The surface of arsenate reductase from Microbacteriaceae considered here posed a mixed chemical problem. Its helices and strands offered a hydrophobic patch, with V56, V70 and V92 beside the aromatic W91. Around this patch lay positive charges, at R87 on one side and K75 and K78 on another, and a loop at G89 and T90 exposed backbone polar groups. A binder therefore had to bury nonpolar side chains, answer the positive charges and satisfy the loop, all within one small footprint. The structures and the outcomes alike were computed, not measured: each verdict below is a model's estimate of binding, and no experiment stands behind it.

Target sequence: MKPLPLVDAACAPVATHAIGQEAASAVAAILKALADPLRLRMLSAIAADPRGECCVCDLSALADLSQPTVSHHLKVLKDVDVLVSERRGTWVWYRITPERRSAVTALLALLVDDLIQEQS

The starting design was a helical minibinder of 91 residues. Its helix 1 turned acidic residues (D13, D17, E20) towards the target's R87, while F5 and E9 met W91. Its helix 2 laid L35, F39 and M42 over the hydrophobic patch, and E31 paired with K78. From helix 4, R81 reached P68. Each variant was compared with the best design so far, called the parent.

Starting design: SEEFFRRLERELDELLDEIEEDPDFDEDYDEDVALFFSFLLMALRNGELAEEKAERFLERLKEMGKEKFRENFEEIVEEVREEIREQRRRQ

Folding the sequences together gives this model.
Amino acid sequence: MKPLPLVDAACAPVATHAIGQEAASAVAAILKALADPLRLRMLSAIAADPRGECCVCDLSALADLSQPTVSHHLKVLKDVDVLVSERRGTWVWYRITPERRSAVTALLALLVDDLIQEQS
Amino acid sequence: SEEFFRRLERELDELLDEIEEDPDFDEDYDEDVALFFSFLLMALRNGELAEEKAERFLERLKEMGKEKFRENFEEIVEEVREEIREQRRRQ
């Protein structure tokens, strides 16, 4: 006969309440993609646009960065499905992936509002 | 000039259309080319790429055709990036 656990039935193991490993990995990948000042500024600019989109030319102006640096950052955000792109003529436009727009916008608002309140 | 910029913009758009019509469509490649052309136009507008260099680039693309362009895409991108870096040093 095995000893009873030290916890009762109302204290379920943490594993039954935690998000699954696959979900944790996916969320971690998204958070890593967002953990960059320039990528946060790009997302903020796109989220603040009344149409929810920006041309790559406007995004490149945020930091006066070389094309490889801007391309890298945009690809990191696309690889985790936070951004999608569309070609319009010769210009590439970016928007927050529609299914994620509300979540990304809410996250940015929460983080920015808390930081601004603590500094003011 | 604005006239040159608008002509280059239109001709690059036409090249992008030709690339996307390829029956072996590769969406990732098409996006990479479109992004590169966007940056080429920005460099031209910012004075970071001379008009005569942009013209030679366009002529080269037309002569080699889309298959050879795909095979040499990364090399071509780096050549243009080096031209832009050199122009920035002169300023």

### D17->T and L35->Y

The first variant carried two edits. In the parent, D17 on helix 1 formed a salt bridge with the target's R87, and L35 on helix 2 packed against V56, S71 and V92. The pair was predicted to weaken binding greatly, and the parent was kept. Neither new residue could be placed reliably against the target. Threonine cannot replace the lost negative charge, and tyrosine is bulkier and more polar than leucine; either change may have contributed, and the variant does not separate them.

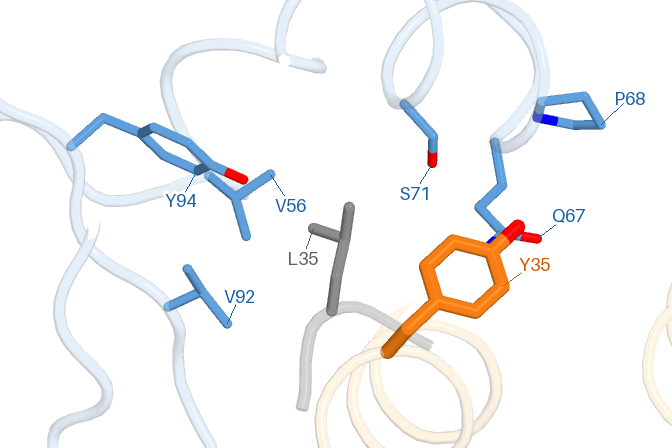
Close-up of L35->Y laid onto the parent's pose, with the old side chain in gray, the new one in orange and target residues V56, Q67, P68, S71, V92 and Y94 in blue. The close-ups each come from a single predicted structure, whose polar contacts are dashed; the text follows the consensus of the predictions, so the two can differ.

### F37->H

F37, also on helix 2, made only marginal contact with the target's T90. With histidine there, the variant was expected to be a weaker binder, and it was set aside. H37 touched T90 as lightly as F37 had. Elsewhere E31 gained a hydrogen bond to Y94, while L16 lost its packing on T90. These small shifts do not clearly explain the result.

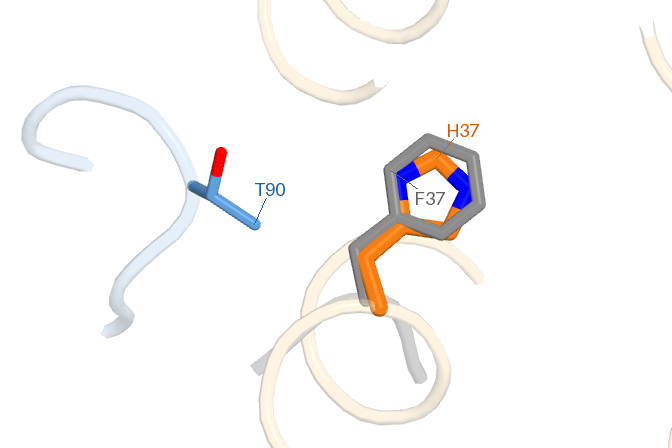
Close-up of F37->H beside the target's T90.

### L35->I

This edit returned to position 35, where the parent's leucine packed on the target's V56, S71 and V92. The modelled interaction got stronger, and I35 was carried into a new parent. Isoleucine kept V56 and S71 and exchanged V92 for Q67. The binder's E31 also gained a hydrogen bond to Y94, although F39 and M42 gave up some packing. Leucine and isoleucine match in size and polarity, so the difference probably lay in side-chain shape; the contacts alone do not settle it.

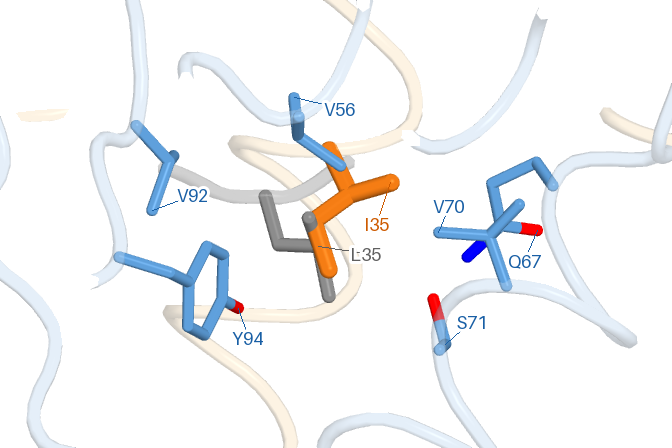
Close-up of L35->I with target residues V56, Q67, V70, S71, V92 and Y94.

### D28->E

D28, near the start of helix 2, formed a salt bridge with the target's K75. Lengthening it to glutamate left predicted affinity essentially unchanged, and the parent stayed in place. E28 kept the salt bridge and added packing against K75. Since the charge was the same, a similar result is unsurprising.

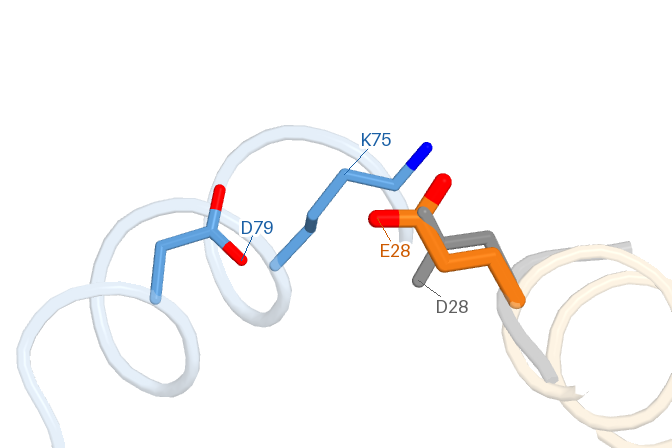
Close-up of D28->E with target residues K75 and D79.

### D13->Q

On helix 1, D13 combined a salt bridge to the target's R87 with packing on G89 and a hydrogen bond from its own backbone to T90. Glutamine in its place was expected to reduce affinity, so D13 was retained. Q13 kept only the packing on G89. The binder's D30 took up a salt bridge with R87, but F5 and E9 lost their contacts with W91, and E9 its hydrogen bond to T90. The loss of negative charge beside R87 is the likeliest cause.

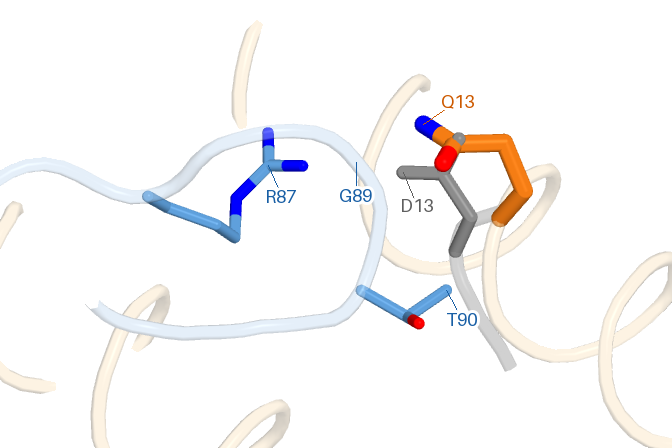
Close-up of D13->Q with target residues R87, G89 and T90.

### E9->W and R81->S

Two edits were made at once. E9 on helix 1 hydrogen-bonded to the target's T90 through its backbone and to W91 through its side chain; R81 on helix 4 packed on S66. Together the changes were predicted to weaken binding, and neither was kept. The binder shifted on the target. W9 packed on T90 without either hydrogen bond, S81 held no lasting contact, and D13 lost its salt bridge to R87. Exchanging a charged side chain for a large aromatic one may have disturbed helix 1, but the part played by R81->S remains unknown.

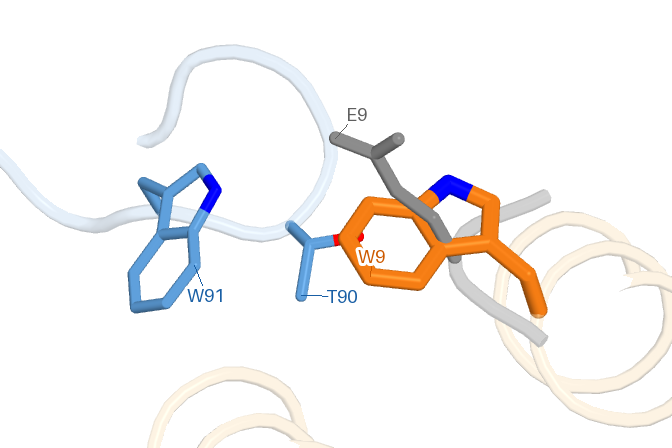
Close-up of E9->W with target residues T90 and W91.

### L12->F and I35->K

L12 on helix 1 made slight contact with the target's T90, whereas I35 packed on V56, Q67 and S71. With both replaced, the variant was expected to be a much weaker binder, and the parent stood. The model gave no dependable placement for F12 or K35. A positive charge suits a partly hydrophobic patch poorly, which makes K35 a plausible culprit, though F12 cannot be cleared.

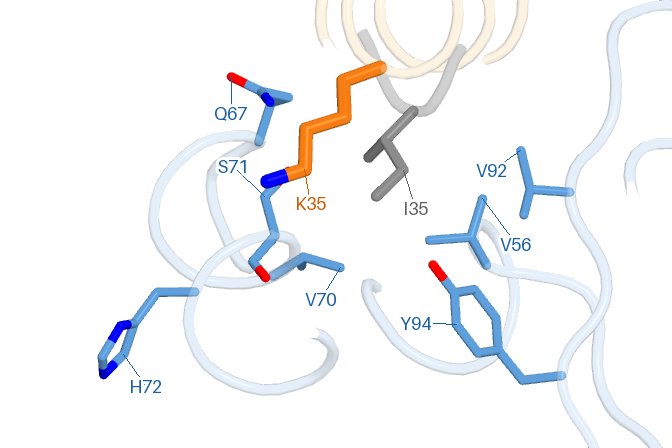
Close-up of I35->K laid onto the parent's pose, with target residues V56, Q67, V70, S71, H72, V92 and Y94.

### E31->L

E31 on helix 2 was a busy polar residue: it packed on and formed a salt bridge with the target's K78, and hydrogen-bonded to S85 and Y94. Replacing it with leucine was predicted to weaken binding severely, and E31 was kept. L31 had no trustworthy position in the model. Leucine is close to glutamate in size but can form neither the salt bridge nor the hydrogen bonds, which probably explains the damage.

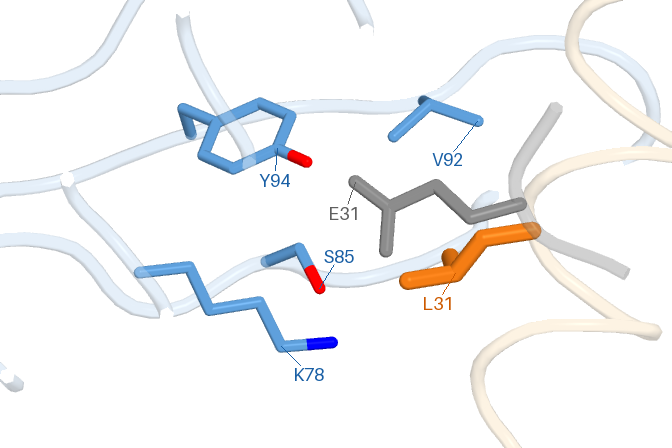
Close-up of E31->L with target residues K78, S85, V92 and Y94.

### I35->H

I35 was tested again, this time as histidine, in place of the packing on the target's V56, Q67 and S71. The modelled interaction got weaker, and isoleucine remained. H35 was far from idle: it hydrogen-bonded to S71 and Y94 and packed on S71, L74, V92 and Y94. It gave up V56 and Q67, however, and D28 lost its salt bridge to K75. A polar ring seems a poorer match than an aliphatic side chain here, even with new hydrogen bonds.

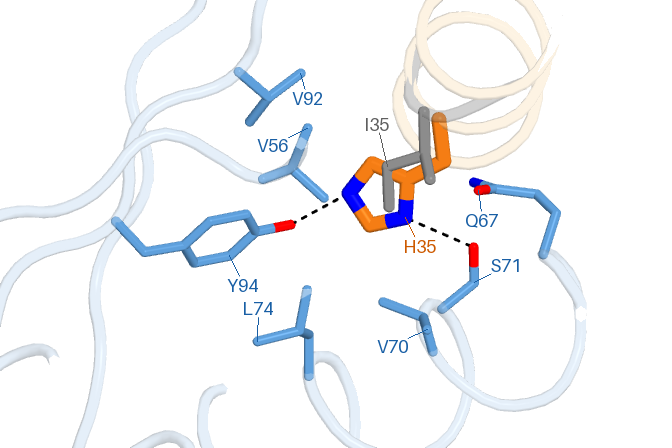
Close-up of I35->H with target residues V56, Q67, V70, S71, L74, V92 and Y94.

### R81->E

R81 on helix 4 packed on the target's S66. Its replacement by glutamate, a reversal of charge, was expected to enhance affinity, and E81 entered the new parent. The new side chain still packed on S66 and also hydrogen-bonded to the backbone of Q67, on which the binder's F73 now packed as well. The added hydrogen bond is a reasonable explanation, although D32 lost one to Q67.

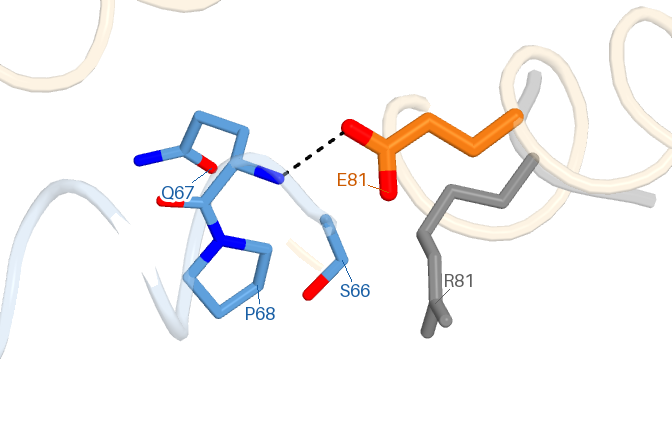
Close-up of R81->E with target residues S66, Q67 and P68.

### L16->W and I35->L

L16 on helix 1 packed on the target's R87 and T90, and I35 on V56, Q67 and S71. This variant enlarged the first and restored the original leucine at the second. It was predicted to bind far more weakly, and the parent was unchanged. W16 touched the same two residues as L16; L35 regained V92, added Y94 and lost Q67. Tryptophan's bulk may have strained the helix 1 contact, but the contacts show no clear fault and the two edits cannot be separated.

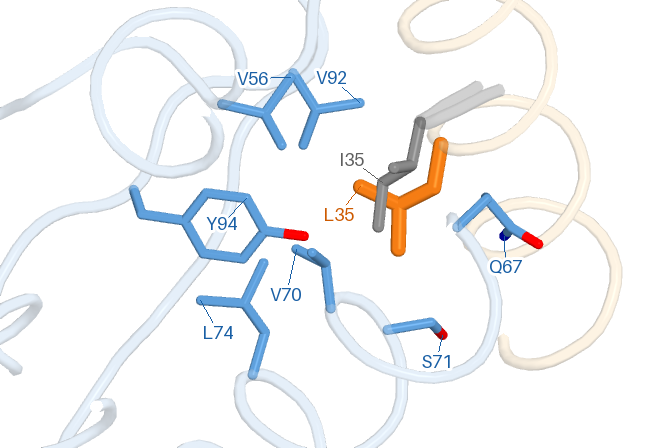
Close-up of I35->L with target residues V56, Q67, V70, S71, L74, V92 and Y94.

### E31->D

Here E31 kept its charge but lost length. The parent's glutamate packed on and paired with the target's K78 and hydrogen-bonded to S85 and Y94. The shorter aspartate was expected to make a weaker binder, and it was not adopted. D31 preserved the salt bridge to K78 but none of the other contacts. The side chain was probably too short to serve all three partners.

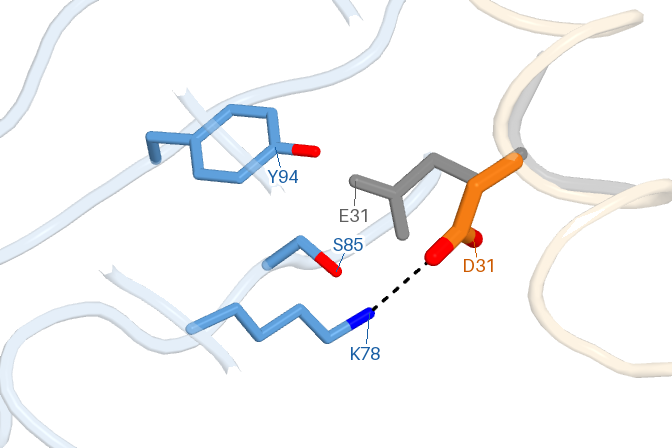
Close-up of E31->D with target residues K78, S85 and Y94.

### D28->E, in the current parent

The edit at D28 was repeated in the changed background, where D28 packed on the target's K75. Once more, predicted binding was about level with the parent, which was retained. E28 packed on K75 and formed a salt bridge with it, but also came near D79, which carries the same negative charge. The attraction and the repulsion may have largely offset each other.

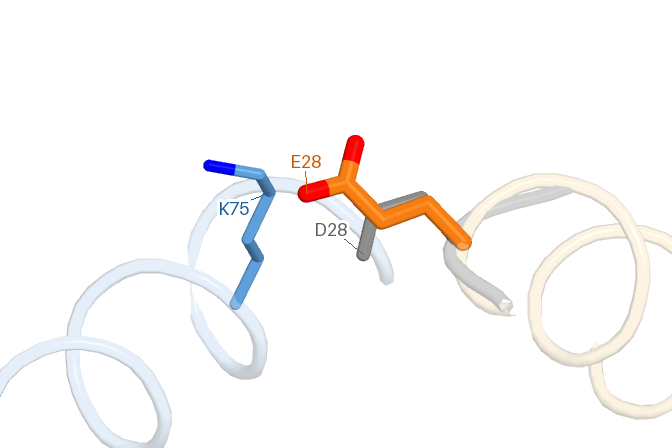
Close-up of D28->E with the target's K75.

### S38->N and F39->H

Two neighbours on helix 2 changed together. S38 hydrogen-bonded to the backbone of the target's T90 and packed on W91; F39 packed on S60, Q67 and V70. The modelled interaction got stronger, and both edits were carried forward. N38 hydrogen-bonded to the backbone of both T90 and V92 and packed on V56 and W91. H39 gave up V70 but hydrogen-bonded to S60 and packed on S60, S66 and Q67. The extra polar contacts plausibly helped, but the gain belongs to the pair.

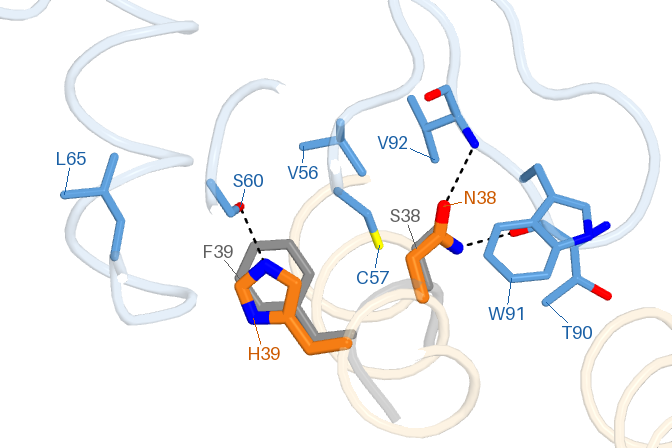
Close-up of S38->N and F39->H with target residues V56, C57, S60, L65, T90, W91 and V92.

### D28->N

In this parent, D28 packed on and formed a salt bridge with the target's K75. Asparagine removed the charge at nearly constant size. Predicted affinity barely moved, and aspartate was left in place. N28 still packed on K75. The salt bridge therefore seems to have contributed little in the model, perhaps because packing persisted without it.

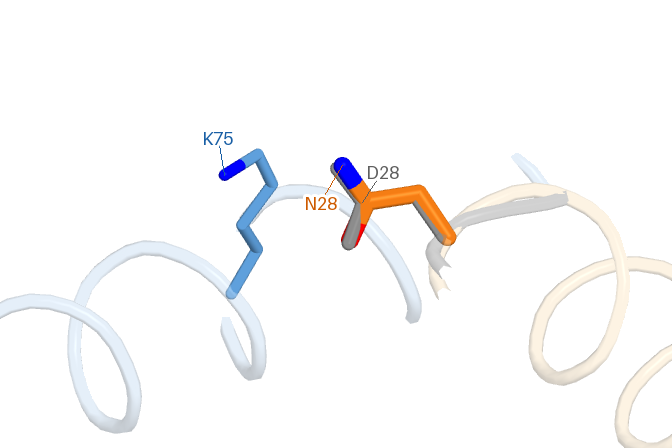
Close-up of D28->N with the target's K75.

### N38->W and V77->A

N38 packed on the target's V56 and W91 and hydrogen-bonded to the backbone of T90 and V92, while V77 on helix 4 only grazed Q67 and P68. Changing both was predicted to weaken binding greatly, and both were rejected. W38 spread over V56, C57, S60 and W91 but lost both hydrogen bonds; F5, E9 and D13 lost contacts too. Tryptophan's bulk, without the amide, is the likelier problem, though V77->A was not tested alone.

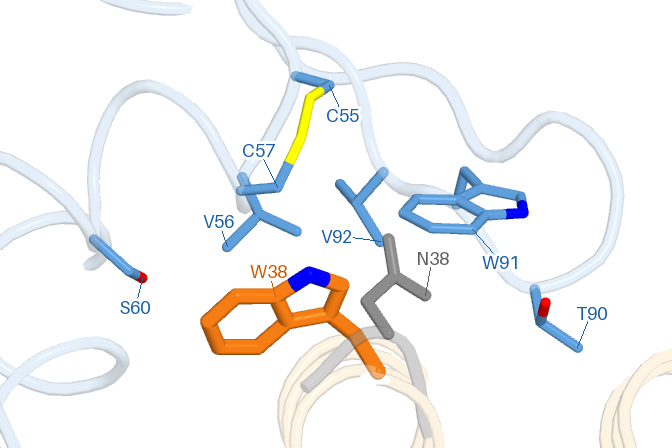
Close-up of N38->W with target residues C55, V56, C57, S60, T90, W91 and V92.

### D13->N

D13 paired with the target's R87, packed on G89 and T90, and hydrogen-bonded to T90 through its backbone. Asparagine, its uncharged near-twin, was expected to reduce affinity, and the parent kept its aspartate. N13 packed on G89 and hydrogen-bonded to the backbone of T90 through its side chain, but no longer paired with R87. D30 again did so instead, while F5 lost W91. With size almost unchanged, the missing charge is the natural suspect.

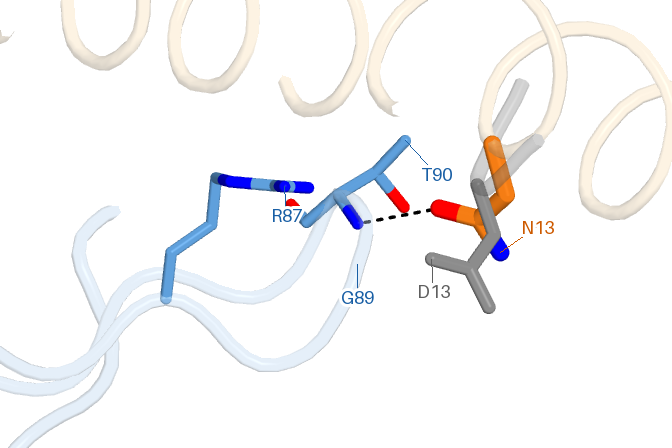
Close-up of D13->N with target residues R87, G89 and T90.

### F36->L and N38->Q

F36 on helix 2 packed on the target's Q67, and N38 held V56, W91 and the backbone of T90 and V92. The double edit was expected to yield a much weaker binder, and the parent remained. L36 had no stable contact. Q38 hydrogen-bonded to Q67 and to the backbone of V92 and packed on W91, but lost V56 and T90. A lost aromatic ring and a longer amide may both have mattered; their shares are unknown.

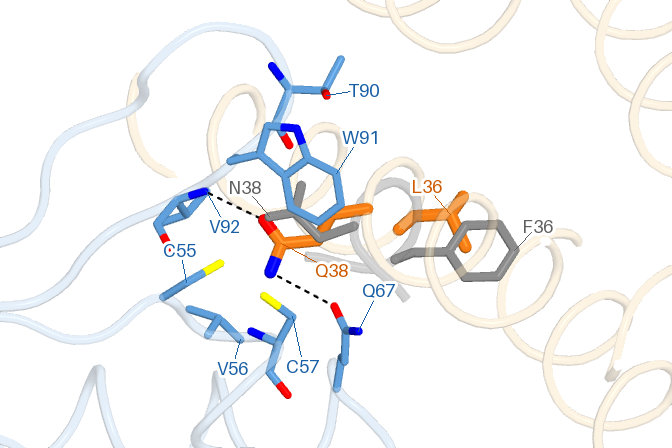
Close-up of F36->L and N38->Q with target residues C55, V56, C57, Q67, T90, W91 and V92.

### The final design

The best design was therefore the parent carrying L35->I, R81->E, S38->N and F39->H, and it was predicted to bind far more strongly than the starting design.

Final design: SEEFFRRLERELDELLDEIEEDPDFDEDYDEDVAIFFNHLLMALRNGELAEEKAERFLERLKEMGKEKFRENFEEIVEEVEEEIREQRRRQ

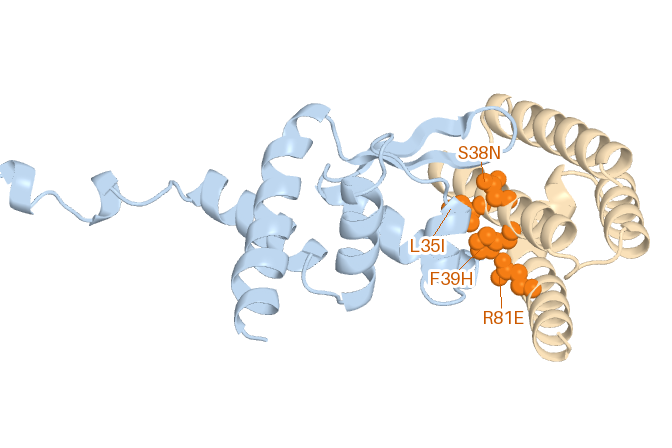
The whole final complex, with the target in pale blue, the binder in pale orange and the side chains that differ from the start as orange spheres.

### What the site asks of a binder

The predictions favored a binder that kept acidic residues against the target's positive charges, above all where they also held other contacts. D13, facing R87, lost ground as either amide, even when D30 took over the salt bridge. E31 needed both charge and length to reach K78, S85 and Y94: aspartate was weaker and leucine much weaker. D17 also paired with R87, but it was tested only alongside another edit. Not every charge counted equally, since position 28, beside K75, accepted aspartate, glutamate or asparagine alike.

Against V56, Q67 and S71, position 35 favored isoleucine. It improved on leucine when tested alone, and histidine was worse; tyrosine and lysine appeared only in poor double variants. Position 38 did best with asparagine, which met the backbone of T90 and V92, but its gain was shared with H39, and the failures of tryptophan and glutamine each came with a second edit. Near S66 and Q67, glutamate at position 81 was preferred to arginine.

The predictions thus advised against removing the charge at positions 13 and 31, and against placing a polar ring at position 35. They also urged caution with bulky aromatics at positions 9, 16 and 38, where every trial was poor but none was isolated. F37 deserved keeping as well, although its few contacts with the target do not show why.